# Side-chain substitutions in a minibinder against heptaprenyl diphosphate synthase component 1

The target was heptaprenyl diphosphate synthase component 1 from Bacillaceae.

Target sequence: MDMQQQMEQVRTRIQRAIAHSYVDRYIQPRIIDEDRILFALSMLRSAQVDANIALDYVFAMMLIQLALDTHDEIDEQQTIQQRQLTVLAGDLYSGLYYEFLARRHDISLIRRFAEAIKEINIQKIRLQQLSLDDLERFHCIGVIESALLCKLAEHVHADEWGELAYHLFSLKRVHRDGAKSKASIDYIDYCKRKLQDLLPFHIDEEVKERFSHLLA

Starting binder, the first template: MLSLEELGISYIEIDGKKENPILKYAEKPLVEDVDDLSDEEFLEKFKKVIKEAYDIILEENKKFAKKNGIKEVLELIEKIKKVVDDIQK

Structure prediction before any mutation:
Amino acid sequence: MDMQQQMEQVRTRIQRAIAHSYVDRYIQPRIIDEDRILFALSMLRSAQVDANIALDYVFAMMLIQLALDTHDEIDEQQTIQQRQLTVLAGDLYSGLYYEFLARRHDISLIRRFAEAIKEINIQKIRLQQLSLDDLERFHCIGVIESALLCKLAEHVHADEWGELAYHLFSLKRVHRDGAKSKASIDYIDYCKRKLQDLLPFHIDEEVKERFSHLLA
Amino acid sequence: MLSLEELGISYIEIDGKKENPILKYAEKPLVEDVDDLSDEEFLEKFKKVIKEAYDIILEENKKFAKKNGIKEVLELIEKIKKVVDDIQK
């Protein structure tokens, strides 16, 4: 099965799992990060993980990511109905991934994702602190953006992909936010240098091409 | 440890107010140390913690929805309850 077919299967499965007529009517459409899907599938293929198992792993990881992202969207400018719905949508997505992982009896993966989720939430709380310097803030962002991928990499013994994920998804996040400070520009340049050292040895051309715009 | 933060339940809504469960439960884990458990013991406690957390969350959201007359949210709550029940078996 080629990579594009795998990505479409994961994306469609997620959309089907999260679909709810009331949610879909009243809150913003859920954004599925296809870059994260491609990265994870490429990593699992390089680790020679069975294609069906890889689809399951990426499905579970993306549901976790979606649940966390949905809860981050809660905003005091929303109506009370929108806030309650956003909370419950995130709780639904969490329940779906718990149900899926428990049914598979993949206890090691449950433990690893729980560790990642804990670290992500700790770093999100740290980001609210006014005393953080820029390097500390970028580290928090790097952990938040990559912890799930890092734990999946450890799970399949592809640990080198964890460092790649850290720098790549940090770069993507800081680039997306449009940071104009000297510190942000320096951090972007740092991530590009680390990625140039890592990409030639570990990444197939599909991943390199997809992310080439961040590396330019 | 199986805290709410490890389960990805970083926010709950109680009586129209956002509650941060990490601030409420950060110093007190929901389940005692799970690092020494066998995989089967871990899974059993994991399912128990999930059910306990969701029972709290769903009951509070149900009270809020009924108080405010939001019937469509009650259907979503029932869907979530079904998913949580399926976790148990």
């Amino acid at each position: 099965m080629d990579m594009q077919q795998q990505m479409e299967q994961v994306r469609t499965r997620i959309q089907r799992a999260i679909a709810h007529s009331y949610v879909d009517r009243y809150i913003q459409p859920r954004i599925i990060d296809e870059d994260r899907i491609l990265f994870a599938l490429s990593m699992l293929r390089s680790a020679q993980v069975d294609a069906n198992i890889a689809l399951d792993y990426v499905f579970a990881m993306m549901l976790i990511q979606l649940a966390l992202d949905t809860h981050d969207e809660i905003d005091e400018q929303q109506t009370i109905q929108q806030r309650q719905l956003t909370v419950l949508a995130g709780d639904l997505y969490s329940g779906l991934y718990y149900e899926f992982l428990a049914r598979r009896h993949d206890i090691s993966l449950i433990r690893r994702f729980a560790e990642a989720i804990k670290e992500i939430n700790i770093q999100k709380i740290r980001l609210q602190q006014l005393s953080l310097d820029d390097l500390e803030r970028f580290h928090c962002i790097g952990v938040i953006e990559s912890a799930l991928l890092c734990k999946l990499a450890e799970h399949v013994h592809a640990d080198e992909w964890g460092e790649l994920a850290y720098h790549l998804f940090s770069l993507k996040r800081v680039h997306r936010d449009g940071a104009k400070s000297k510190a942000s520009i320096d951090y972007i340049d740092y991530c590009k240098r680390k990625l140039q050292d890592l990409l030639p040895f570990h990444i197939d051309e599909e991943v390199k091409e997809r992310f080439s715009h961040l590396l330019a | 440890m199986l805290s709410l933060e490890e389960l990805g339940i970083s926010y709950i809504e109680i009586d129209g107010k956002k509650e941060n469960p990490i601030l409420k439960y950060a110093e007190k884990p929901l389940v005692e140390d799970v690092d020494d458990l066998s995989d089967e013991e871990f899974l059993e406690k994991f399912k128990k913690v999930i059910k306990e957390a969701y029972d709290i969350i769903l009951e509070e959201n149900k009270k809020f929805a009924k108080k405010n007359g939001i019937k469509e949210v009650l259907e979503l709550i029932e869907k979530i309850k079904k998913v949580v029940d399926d976790i148990q078996k």

No binding experiment underlies these comparisons, and every structure and outcome is a prediction.

## Round 1: Serine 10 to glycine

Ser10, in a binder loop, only grazed the target's His71. With glycine in its place, the design ranked level with the template, which was kept. Gly10 brushed target His71 and Asp91, suggesting that the serine hydroxyl had contributed little.

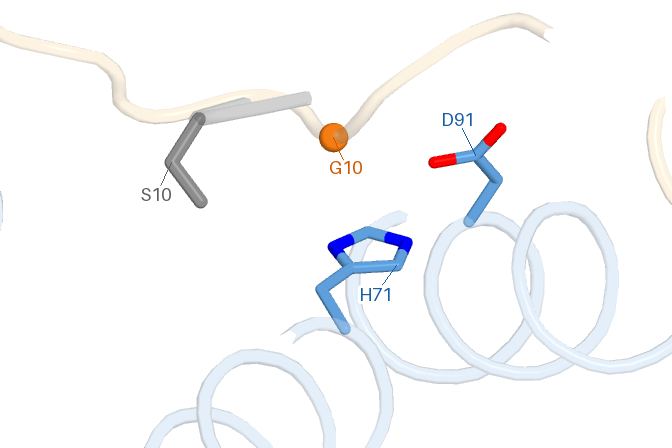
Serine 10 to glycine near target His71 and Asp91, with the earlier binder overlaid on the new pose, the old side chain gray, the new residue orange and target residues blue. These views use one predicted model apiece and draw its polar contacts as dashes; a bond that most other predictions lack is treated as absent in the text.

## Round 2: Phenylalanine 42 to valine

Phe42, in binder helix 3, lay against target Ile107, Ile110 and Arg111. The valine variant ranked lower and was set aside. Val42 reached only Ile107, and binder Leu7 lost its packing against target Tyr98. The small branched side chain probably could not cover the patch that the ring had spanned.

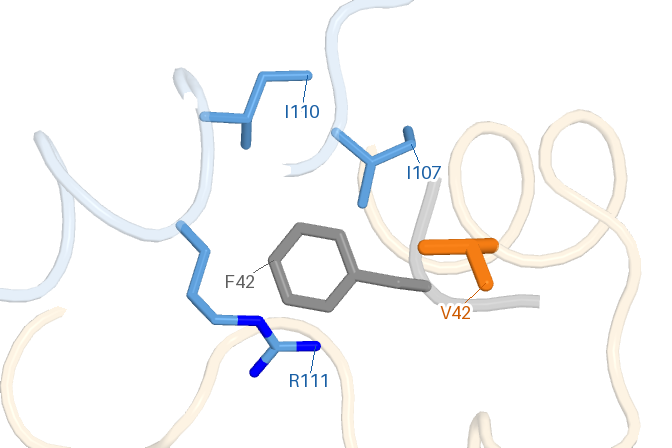
Phenylalanine 42 to valine beside target Ile107, Ile110 and Arg111.

## Round 3: Isoleucine 70 to valine

The binder's loop residue Ile70 rested against target Gln81. Shortening it to valine left the ranking essentially unchanged, and the template stayed. Val70 only skimmed Gln81, so close packing against this polar residue seemed to matter little.

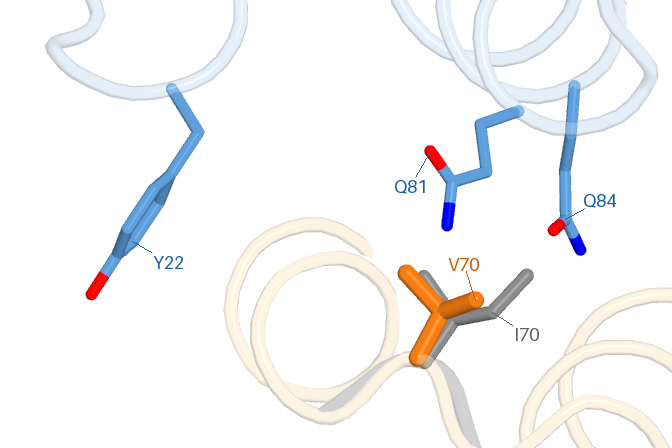
Isoleucine 70 to valine with target Tyr22, Gln81 and Gln84.

## Round 4: Leucine 76 to tryptophan

Leu76, in binder helix 4, nestled among target His20, Val23 and Leu88. Tryptophan sent the design far lower in the ranking, and leucine was retained. The complex could not be modelled reliably, leaving the new contacts unknown. The bulky indole may have been too large for a recess that suited leucine.

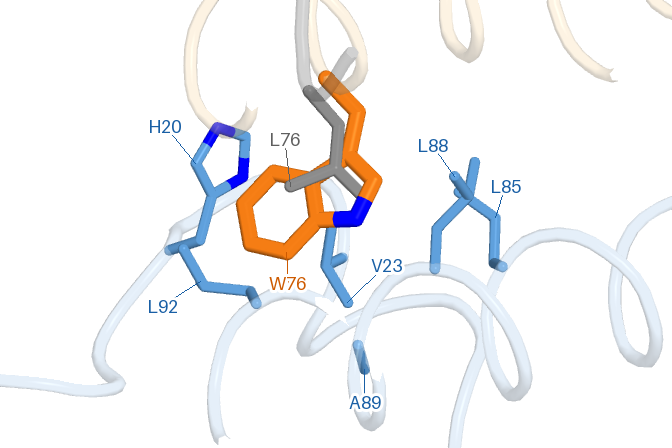
Leucine 76 to tryptophan among target residues including His20, Val23 and Leu88.

## Round 5: Leucine 43 to isoleucine

In binder helix 3, Leu43 touched target Ala102 and Ile107. Its isomer isoleucine ranked lower and was not adopted. Ile43 kept the contact with Ile107 but lost Ala102. Branching closer to the backbone likely shortened its reach, even though volume and hydrophobicity were conserved.

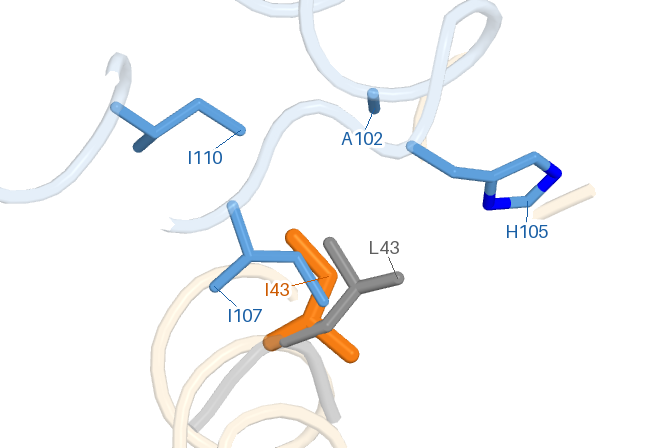
Leucine 43 to isoleucine near target Ala102, His105, Ile107 and Ile110.

## Round 6: Valine 34 to aspartate

Val34, in a binder loop, made a backbone hydrogen bond to target Arg111. The aspartate variant ranked higher and became the template.

Asp34 had no persistent target contact, but the binder shifted. Its Leu7 gained packing against target Arg83, and its Glu27 replaced its Glu6 against target Lys118. Backbone hydrogen bonds from binder Glu5 to target Asn121 and from Leu7 to target Tyr98 disappeared. Aspartate may have suited a solvent-facing loop, although the contacts did not clearly explain the gain.

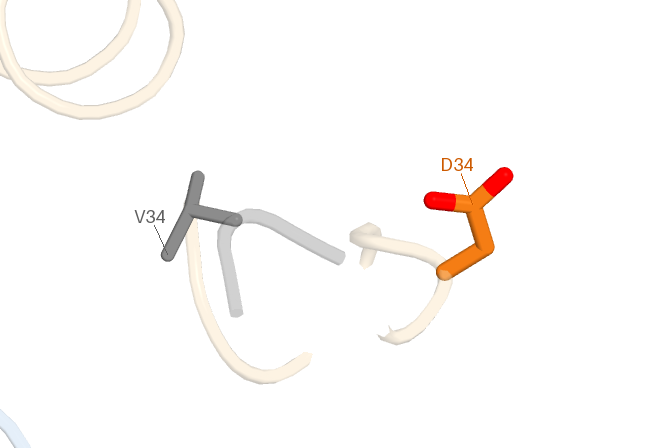
Valine 34 to aspartate, with the earlier binder overlaid on the new pose and no target residue near enough to draw.

## Round 7: Isoleucine 22 to threonine

In the new template, Ile22 of binder helix 1 leaned against target Asp91. Threonine here ranked far lower and was dropped. The pose moved, Thr22 met target Asn121, and binder Glu27 parted from target Lys118. This template's arrangement may have depended on the larger, nonpolar side chain.

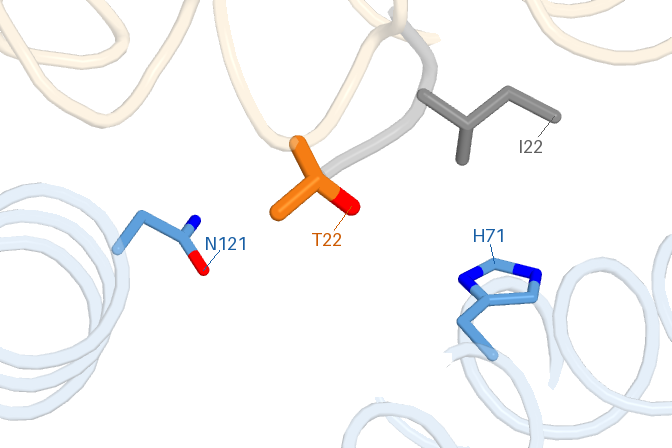
Isoleucine 22 to threonine near target His71 and Asn121, with the earlier binder overlaid on the new pose.

## Round 8: Tyrosine 54 to glutamate

Tyr54, in binder helix 3, hydrogen-bonded to the backbone of target Asp91 and Gly95 and lay against Asp91 and Tyr98. The glutamate design ranked far lower than the template and was discarded. No dependable binding geometry emerged. The substitution removed both ring and hydroxyl, and probably brought a repelling negative charge near Asp91.

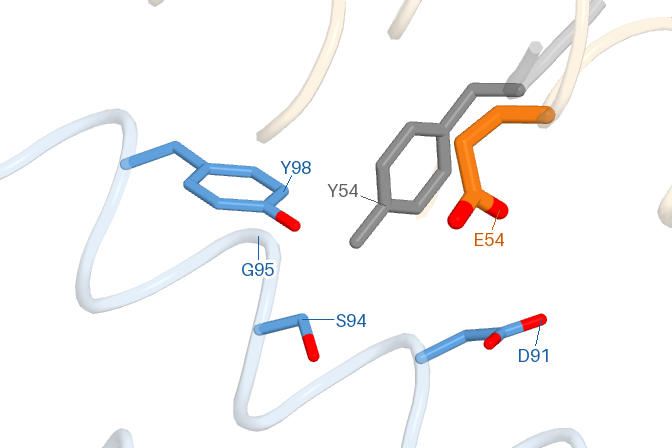
Tyrosine 54 to glutamate with target Asp91, Ser94, Gly95 and Tyr98.

## Round 9: Lysine 79 to glutamine

Lys79, in binder helix 4, ran alongside target Leu92 and hydrogen-bonded to the backbone of target Ala19. A lower ranking followed the change to glutamine, so lysine stayed.

Gln79 traded both contacts for a hydrogen bond to target His20. The pose shifted, undoing the contact changes that round 6 had brought to binder residues 5 to 7 and 27, and separating binder Asp86 from target Glu99. Lysine plausibly fitted better because it combines a long hydrocarbon stem with a hydrogen-bonding tip.

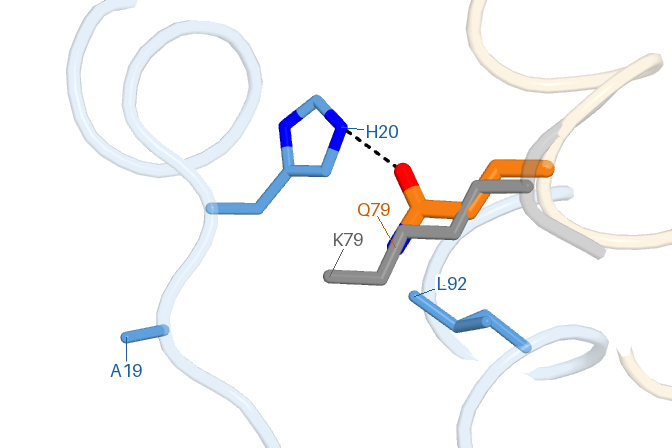
Lysine 79 to glutamine beside target Ala19, His20 and Leu92.

## Round 10: Leucine 37 to alanine

The backbone of binder loop residue Leu37 formed a hydrogen bond with target Arg111. Alanine ranked about the same, leaving the template in place. In a shifted pose, Ala37 made only glancing contact with Arg111, and binder Leu7 left target Arg83. Neither lost interaction appeared essential.

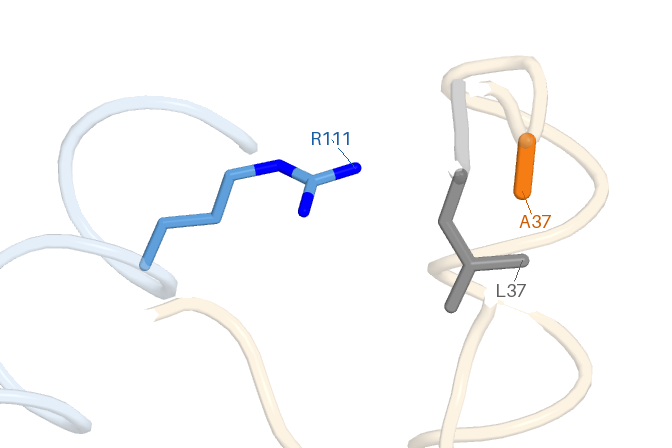
Leucine 37 to alanine near target Arg111.

## Round 11: Valine 73 to alanine

Val73, in binder helix 4, contacted target Gln84 and Leu85. With alanine the design ranked higher, and it was carried forward as the template.

Ala73 retained only Gln84. Nearby, however, binder Ile70 reached target Ile80, and binder Glu72 gained packing and a hydrogen bond with target Tyr26, while binder Leu7 lost target Arg83. The smaller side chain probably let its neighbours settle closer to the target, and alanine also favors a helix more than valine does.

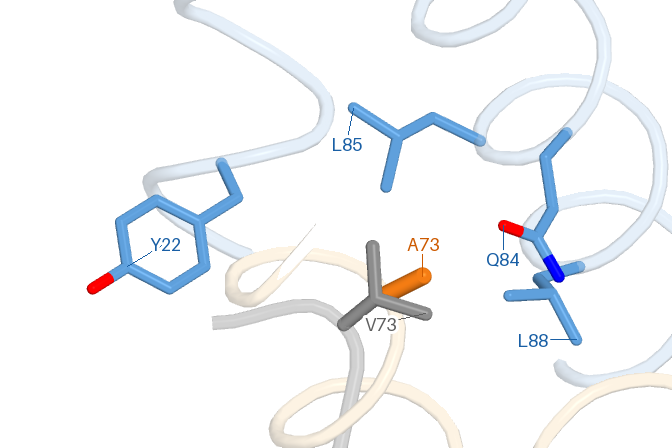
Valine 73 to alanine among target Tyr22, Gln84, Leu85 and Leu88.

## Round 12: Aspartate 34 to valine

The binder's loop residue Asp34, still without a lasting target contact, was returned to valine. The ranking hardly moved, and the template kept aspartate. Val34 recovered the backbone hydrogen bond to target Arg111. Aspartate's earlier advantage apparently depended on context and had faded once Ala73 was present.

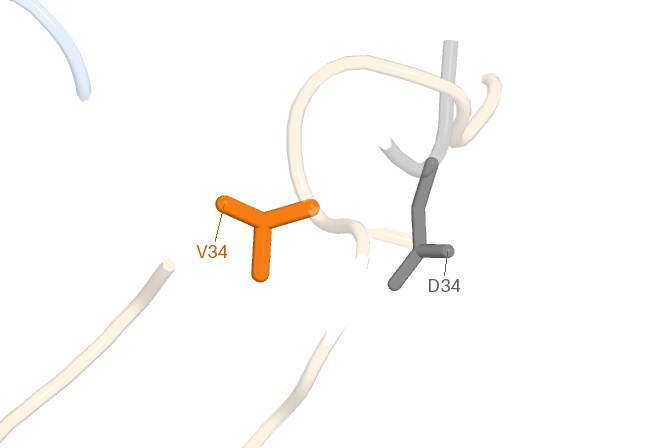
Aspartate 34 to valine, with no target residue close enough to show.

## Round 13: Isoleucine 22 to threonine

Ile22 of binder helix 1 had no regular target partner in this template. Its replacement by threonine ranked on a par with the template and was not retained. Thr22 again met target Asn121. The contrast with round 7 suggested that a better-seated helix 4 had made the design less dependent on helix 1.

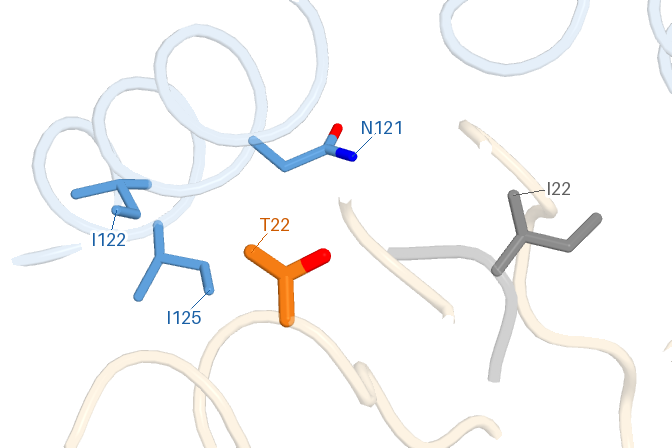
Isoleucine 22 to threonine near target Asn121, Ile122 and Ile125, with the earlier binder overlaid on the new pose.

## Round 14: Aspartate 86 to asparagine

Asp86, in binder helix 4, sat against target Glu99. Asparagine ranked neither higher nor lower, so the template stood. Asn86 kept that contact and added a hydrogen bond, while binder Val83 reached Glu99 and binder Lys18 reached target Ile74. Removing a like-charge pairing can help, but water may already have screened this one.

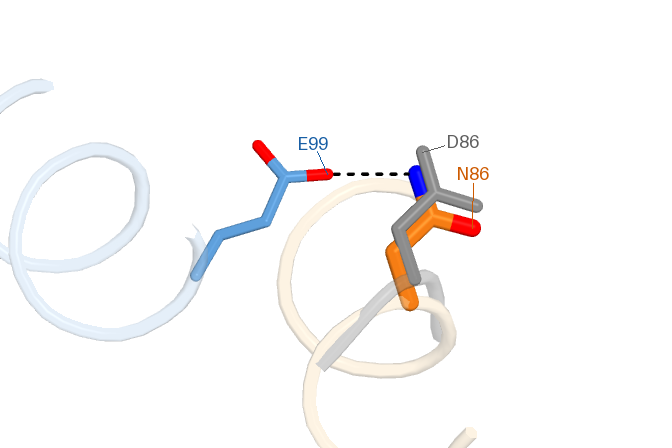
Aspartate 86 to asparagine beside target Glu99.

## Round 15: Lysine 24 to serine

Lys24, in binder helix 1, made no sustained contact with the target. Serine gave much the same ranking, and the template was unchanged. Ser24 also lacked a partner, which likely explained the tolerance. Elsewhere, binder Leu7 and Leu23 met target Ile74 and Leu68, respectively, and binder Tyr54 hydrogen-bonded to target Ser94, all without evident benefit.

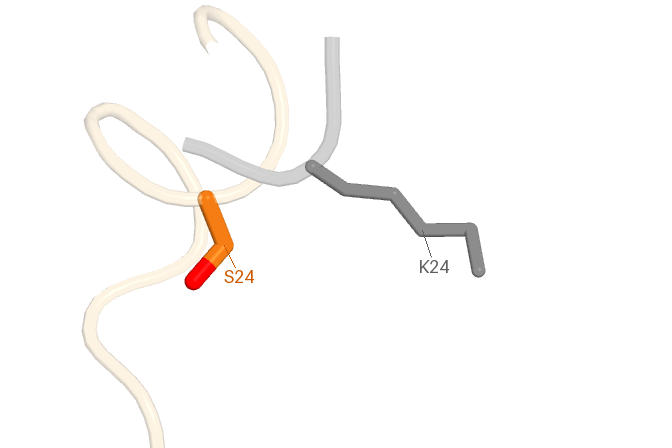
Lysine 24 to serine, with no target residue near enough to appear.

## Round 16: Tyrosine 54 to asparagine

Tyr54 of binder helix 3 still lay against target Asp91 and hydrogen-bonded to the backbone of Asp91 and Gly95. The asparagine substitution ranked lower and was rejected. Asn54 held no stable target contact, although binder Leu37 gained a backbone hydrogen bond to target Arg111. As with glutamate, polarity alone seemed unable to replace tyrosine's reach and ring.

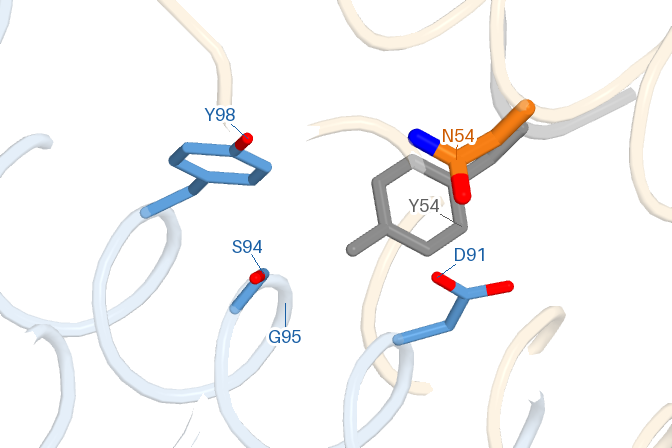
Tyrosine 54 to asparagine with target Asp91, Ser94, Gly95 and Tyr98.

## What the predictions favor

The best design was the template from round 11, which carried valine 34 to aspartate and valine 73 to alanine. It ranked far higher than the start, and its interface was predicted with confidence.

Final sequence: MLSLEELGISYIEIDGKKENPILKYAEKPLVEDDDDLSDEEFLEKFKKVIKEAYDIILEENKKFAKKNGIKEALELIEKIKKVVDDIQK

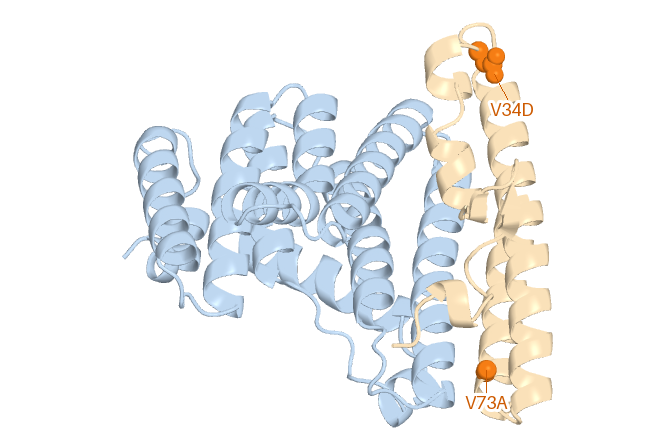
The final complex, with the target pale blue, the binder pale orange and the substituted side chains Asp34 and Ala73 as orange spheres.

Binder helices 3 and 4 carried the modelled interface. On helix 3, the predictions favor a broad aromatic side chain at position 42 against target Ile107 and Ile110, leucine at 43, and tyrosine at 54 to reach the target backbone at Asp91 and Gly95. On helix 4, they favor a small residue at 73 beside target Gln84, leucine at 76 against target His20, Val23 and Leu88, and lysine at 79 along target Leu92. Binder Phe46, Asn61 and Ile80 were among the other contacting residues, but were never varied.

Binder loop positions 10, 37 and 70 tolerated smaller residues, and positions 24 and 86 tolerated neutral polar ones. Preferences at 22 and 34 depended on the template. The predictions argue most strongly against tryptophan's bulk at 76 and an acidic residue at 54, and also against shrinking residue 42 or 54, moving the branch point at 43, or replacing the lysine at 79 with glutamine.